Q: The target is a thiamine phosphate synthase/TenI domain-containing protein from Sphingomonadaceae.

Target sequence: MANLNRNIDPRRHAWLMTDPRIDDALFATLRALPPGAGVVFRHYDLSRGERHRLFLRVRRLAQARGLRISAGGGLPGAPAHGGPRAATYPVHDRRQAVAARRAGATWLFVSPVHATRSHPGTTPLGIRRAVALAQGGGGRRVALGGMTAARWLRLRYYGFDGWAAIDGLTAR

Starting binder sequence: MSDYEKIKKALEELAKAKNLTPEELEEKYNEILEAIMEAGDRAYEAGDYEEFEKFKELFKELQKIADDLEKKIKKR

Computed backbone of the complex, before any changes:
Amino acid sequence: MANLNRNIDPRRHAWLMTDPRIDDALFATLRALPPGAGVVFRHYDLSRGERHRLFLRVRRLAQARGLRISAGGGLPGAPAHGGPRAATYPVHDRRQAVAARRAGATWLFVSPVHATRSHPGTTPLGIRRAVALAQGGGGRRVALGGMTAARWLRLRYYGFDGWAAIDGLTAR
Amino acid sequence: MSDYEKIKKALEELAKAKNLTPEELEEKYNEILEAIMEAGDRAYEAGDYEEFEKFKELFKELQKIADDLEKKIKKR
């Protein structure tokens, strides 16, 4: 165990945030994730029927791969992302951190930690504020926003149990 | 001086800082955090887990000092 960084597969601690722009690569990306990774299903711009059909395909693959899954927007058959009793919870400020804990969420998704191409006009929290929002007992913390495996490897023992990305996890 | 003593001294200097702007706080925080992370990673890769834990404690000190300074900056 002389070099623990070589013994850690950061993809086992990663969450894919699905996005319509990776649509052609979505299933290839999911198949590349190792067991223990996660996916947050989004796709809010689809009709309810189309969204549900896509979710069922994603869930089937996630189950077969041993991936964690949650979904935003009240989708039946999924643990929720955000809202009461959510399993995963988006946190951008202090009030959301409190709400996440009241919901009993296992995973707090603190964002945006760094600047991202997805939201170029948004001011990032920076590491200091992201860590401050992540403080507290219990639960697990996921860093989202401009994250890479390398950035997470630097932070893993300083407040973050995992990392999330939209583009940084897309398979080619 | 050891990495620990250098970082501890930098934390003491930050804790005494007067009239920092928010930008100066962020710059000094990031400098000290980088030093903590580099020293901690070296200790961990060497198998010196007791030393690694000392750097994690310095990280907690940094967070507390920065939080206290932020409160002072936000006063009227």

A: All structures and outcomes here are computed predictions, with no experimental confirmation.

Q: In the first trial, which way is Y29F/M37Q predicted to shift affinity?

A: Sharply downward. In the starting binder's second helix, Tyr29 rests against target Arg128, and Met37 against target Arg154, Leu155 and Tyr158. The mutations remove a hydroxyl and make a hydrophobic side chain polar. The variant cannot be placed reliably, so neither can be singled out. The starting design remains the baseline.

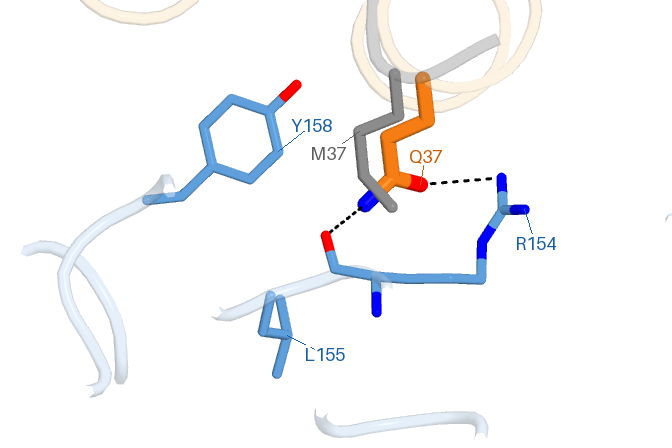
M37Q beside target Arg154, Leu155 and Tyr158, with the old side chain gray, the new one orange and target residues blue. The close-ups each come from a single predicted structure, whose polar contacts are dashed; a bond that most other predictions lack is treated as absent in the text.

Q: Is E38D/Q63M expected to be enhancing, neutral or detrimental?

A: Strongly detrimental. Binder Glu38 only grazes target Arg154, while Gln63, in the third helix, leans on target Val131. Shortening the acid and replacing the amide with methionine leaves no dependable model of the complex, so contacts cannot explain the loss.

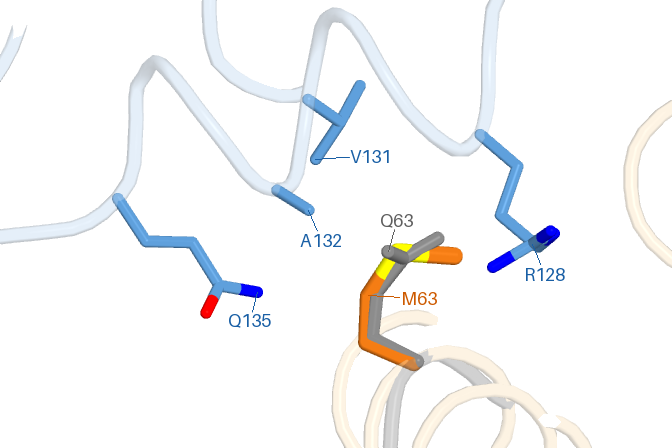
Q63M overlaid on the baseline pose, near target Arg128, Val131, Ala132 and Gln135.

Q: Does G40Y/F59K leave predicted binding intact?

A: No, it severely impairs it. Binder Gly40 lies at the edge of target Tyr158, and Phe59, in the third helix, covers target Val131 and Tyr158. No trustworthy pose emerges. Tyrosine may crowd the interface, or lysine may put a charge on a hydrophobic patch.

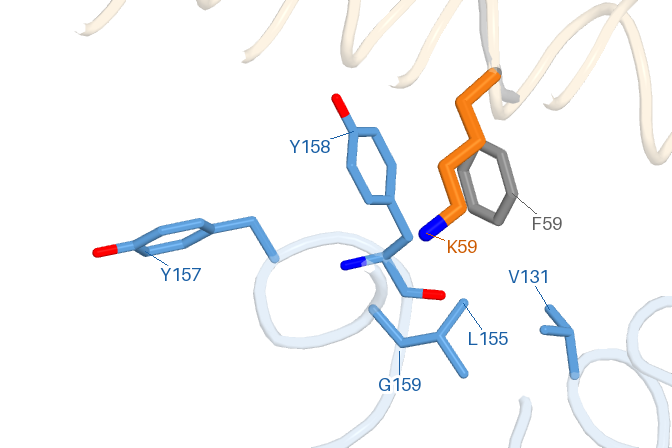
G40Y/F59K's Lys59 overlaid on the baseline pose, near target Val131 and Tyr158.

Q: How does predicted affinity change with P22E/M37Q/Y49K?

A: It rises greatly, making this the baseline. Binder Pro22 has no consistent partner, whereas Glu22 forms salt bridges with target Arg128 and Arg129. Gln37 stays against target Arg154 and Tyr158 and adds hydrogen bonds to Arg154, including its backbone, which methionine's side chain does not offer. Binder Ile36 also reaches Tyr158, while Lys49 loses tyrosine's faint touch on target Met1.

The new polar contacts plausibly drive the gain, though their shares are unknown. Since M37Q also appears in the first trial, its accompanying mutations evidently matter.

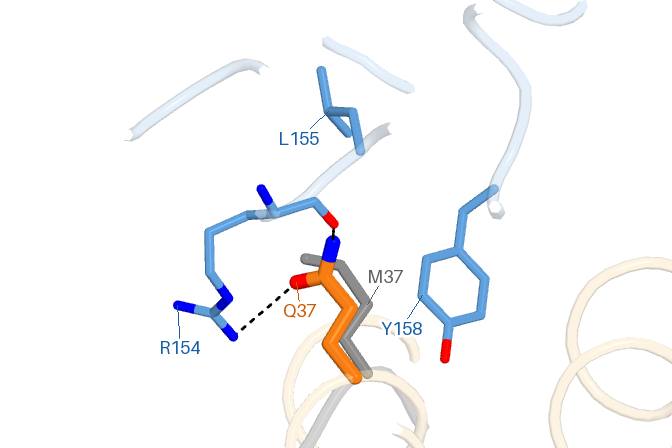
M37Q with target Arg154, Leu155 and Tyr158.

Q: Where should F59L rank against the baseline in predicted binding?

A: Far below it. Binder Phe59 spans target Val131 and Tyr158, and with leucine there is no reliable placement. This mutation comes alone, suggesting that hydrophobicity is insufficient and the ring's size or flat shape matters.

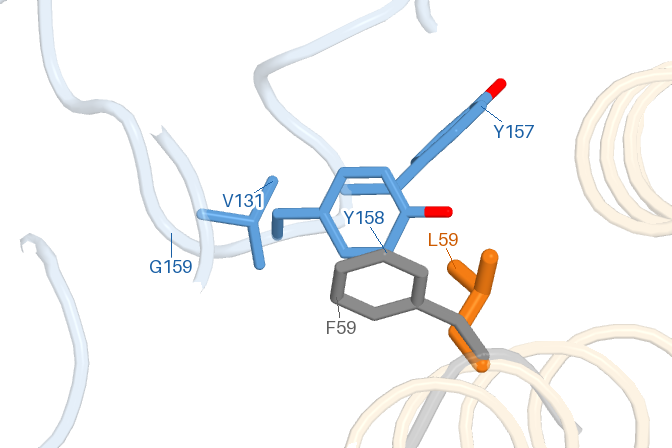
F59L near target Val131, Tyr157, Tyr158 and Gly159.

Q: What is the predicted effect of Y44E/E45K on complex formation?

A: It is favoured, and both mutations enter the baseline. Like the tyrosine it replaces, binder Glu44 lies against target Leu4 and Tyr157 and hydrogen-bonds to Tyr157. Position 45 goes from brushing target Asn5 to resting on Met1, and binder Phe59 extends to target Gly159. An acid at 44 may suit this arginine-rich surface, but its effect is not isolated.

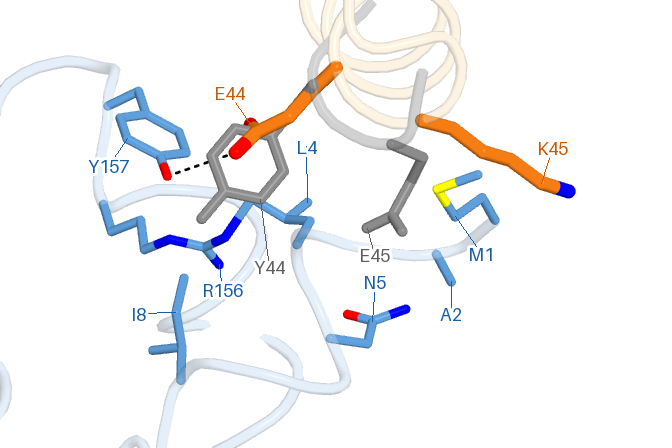
Y44E/E45K near target Met1, Leu4, Asn5, Arg156 and Tyr157.

Q: In which direction does E38S/F59L move predicted affinity?

A: Steeply downward. Binder Ser38, like glutamate, hardly reaches target Arg154. Leu59 keeps target Tyr158 but gives up Val131 and Gly159. Tyr158 also changes partners, losing binder Ile36 and Gln37 while gaining Leu33 and a hydrogen bond from Tyr29. Given its earlier result alone, F59L is the likelier cause.

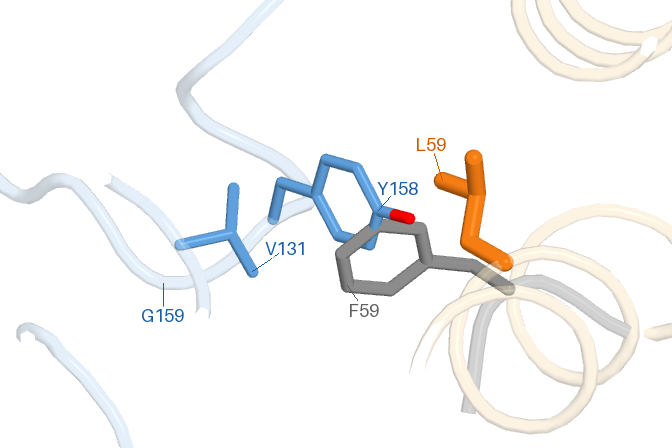
F59L with target Val131, Tyr158 and Gly159.

Q: How would you classify the predicted effect of Q37M/K45I?

A: Highly detrimental. Binder Met37 still lies against target Arg154 and Tyr158 but lacks glutamine's hydrogen bonds, and Ile45 loses target Met1. Although binder Lys49 gains target Leu4, the third helix loses contacts with target Tyr157, Gly159 and the Arg128 backbone. This fits a role for the amide at 37, though K45I may contribute.

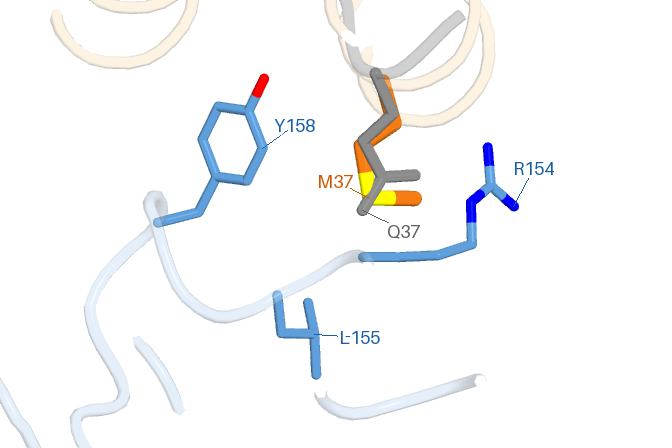
Q37M beside target Arg154, Leu155 and Tyr158.

Q: Is binding expected to survive E44K/K45Y/F59Y?

A: It is predicted to suffer badly. In the baseline, binder Glu44 engages target Leu4 and Tyr157, Lys45 meets Met1, and Phe59 covers the Val131 patch. The variant yields no credible pose. Reversing a charge near target arginines or adding a hydroxyl to the ring at 59 could each be costly, but the three mutations cannot be separated.

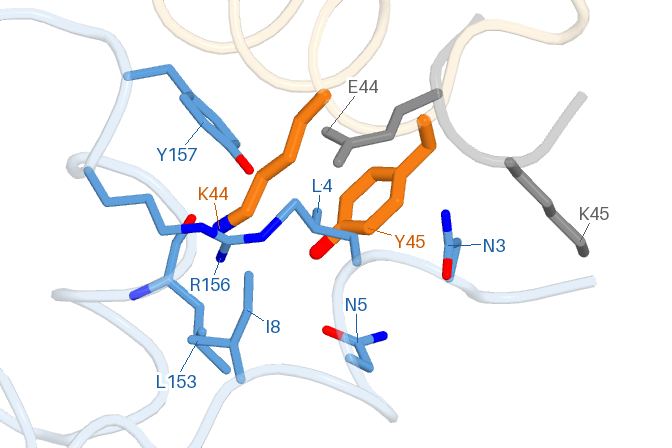
E44K and K45Y overlaid on the baseline pose, near target Leu4, Asn5, Arg156 and Tyr157.

Q: What happens to predicted affinity with F55G?

A: It falls. Binder Phe55 only skims target Tyr158, glycine makes no lasting contact, and binder Phe59 loses target Gly159. So little direct contact is at stake that the cause may be internal: glycine tends to destabilize helices, and the missing ring may have supported Phe59.

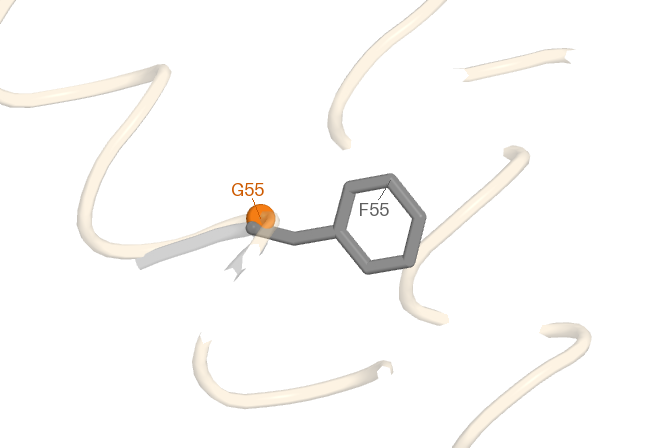
F55G, with no target residue close enough to be drawn.

Q: How does E26D/E38D rank against the baseline in the predictions?

A: Above it, so both are carried forward. Binder Glu26 lies against target Arg128 and pairs with Arg128 and Arg129, while Asp26 keeps only the Arg128 salt bridge. Asp38 turns a marginal contact with target Arg154 into a salt bridge. Elsewhere, binder Lys49 gains target Leu4, Lys56 loses Tyr157 and Phe59 loses Gly159.

The shorter acid at 38 may sit better against Arg154. It is no guarantee, since the second trial includes it too.

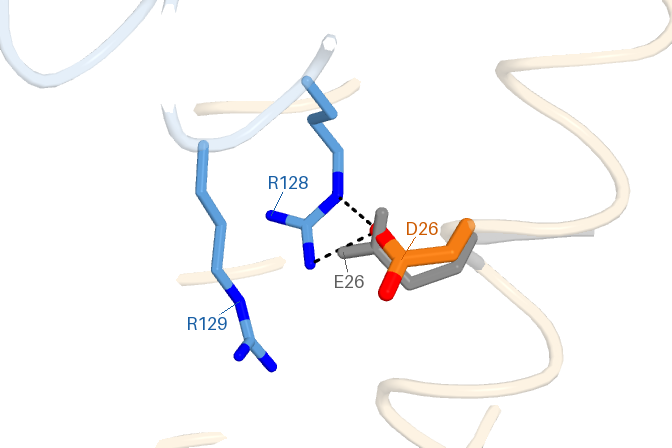
E26D with target Arg128 and Arg129.

Q: What does the prediction for F59I say about complex formation?

A: It is strongly disfavoured. Binder Ile59 retains target Tyr158 but not Val131. Binder Ile36 also parts from Tyr158, and Glu44 no longer rests against target Tyr157. Like leucine, isoleucine seems unable to span the patch that phenylalanine covers.

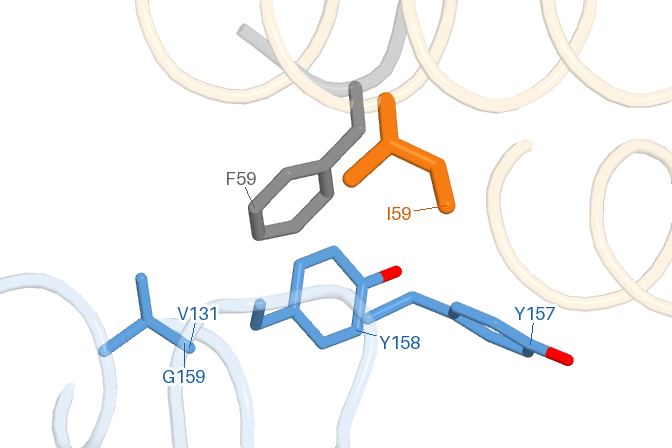
F59I near target Val131, Tyr157, Tyr158 and Gly159.

Q: Which way should D38E/E44Y shift affinity?

A: Downward, by prediction. Both restore starting residues. Binder Glu38 loses the salt bridge with target Arg154. Tyr44 keeps target Leu4 and Tyr157 and adds Asn5, but gives up the Tyr157 hydrogen bond and the salt bridge that Glu44 makes with target Arg156 in this baseline. Binder Lys49 also loses Leu4. The lost charge pairs probably outweigh the added ring.

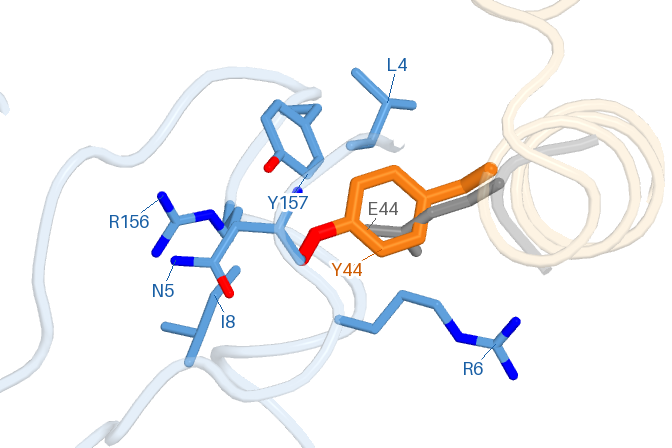
E44Y among target Leu4, Asn5, Arg156 and Tyr157.

Q: Is D26L/I36M/E70Q predicted to help, harm or be neutral?

A: To harm, considerably. Binder Asp26 and Glu70, on different helices, both form salt bridges with target Arg128, while Ile36 sits against target Tyr158. The variant has no reliable pose. Removing both charges is a plausible cause, although the change of shape at 36 may also matter.

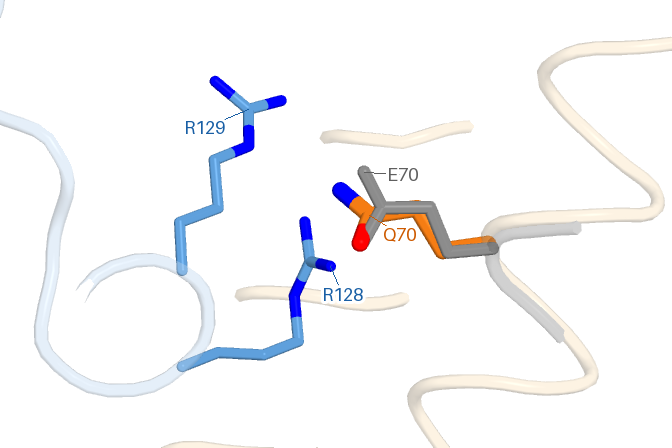
E70Q overlaid on the baseline pose, near target Arg128 and Arg129.

Q: Does modelled binding hold up under Q37D/K45Q?

A: No, it weakens greatly. Binder Asp37 gains a salt bridge with target Arg154 and a hydrogen bond to Tyr158, but loses glutamine's Arg154 hydrogen bonds and close fit against both residues. Neither lysine nor glutamine at 45 holds a contact here. Binder Phe59 gains target Gln135, while Ile36, Glu44 and Gln63 lose packing with target Tyr158, Tyr157 and Val131, respectively. Glutamine's reach and backbone bonding seem more valuable at 37 than another charge.

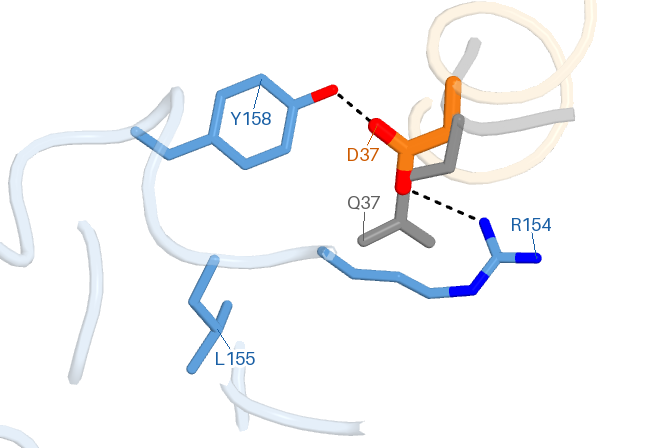
Q37D beside target Arg154, Leu155 and Tyr158.

Q: What change in predicted affinity follows from K56M?

A: It rises, and the mutation is kept. In the third helix, binder Lys56 scarcely meets target Tyr157, whereas Met56 settles against both Tyr157 and Tyr158. A flexible, uncharged side chain probably suits these rings better. Binder Phe59 gains target Gln135, while Gln63 and Ala66 lose target Val131 and Arg128, respectively.

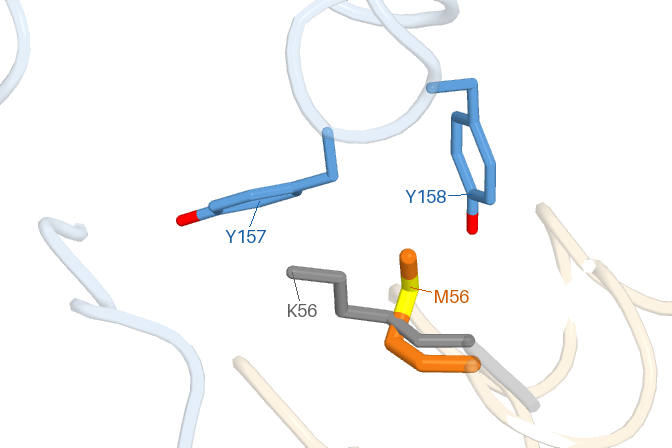
K56M with target Tyr157 and Tyr158.

Q: Which design is best overall?

A: The one carrying P22E/E26D/M37Q/E38D/Y44E/E45K/Y49K/K56M. It is predicted to bind far better than the start, with a confidently modelled interface.

Final binder sequence: MSDYEKIKKALEELAKAKNLTEEELDEKYNEILEAIQDAGDRAEKAGDKEEFEKFMELFKELQKIADDLEKKIKKR

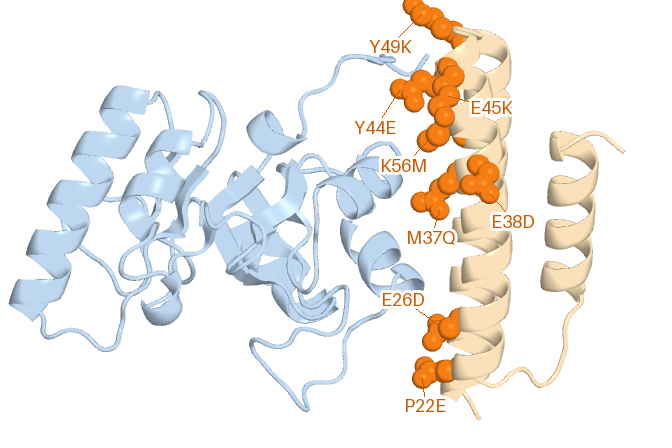
The whole final complex, with the target pale blue, the binder pale orange and side chains that differ from the start as orange spheres.

Q: What does this target want from a binder?

A: The predictions favour a hydrophobic centre flanked by acids. Binder Phe59 covers target Val131 and Tyr158, with Leu33, Ile36 and Met56 also against Tyr158, and Phe52 and Met56 against Tyr157. Single mutations support phenylalanine at 59, methionine at 56 and keeping Phe55.

Around that centre, binder Glu22 pairs with target Arg129, Asp26 and Glu70 with Arg128, Asp38 and Asp41 with Arg154, and Glu44 with Arg156. Position 37 appears to prefer glutamine, which hydrogen-bonds to the Arg154 backbone. These preferences are less certain, as they rest on combined mutations or contacts alone.

The predictions argue against leucine or isoleucine at 59 and glycine at 55. More tentatively, they disfavour removing the acids that face arginines, or replacing Gln37 with methionine or aspartate.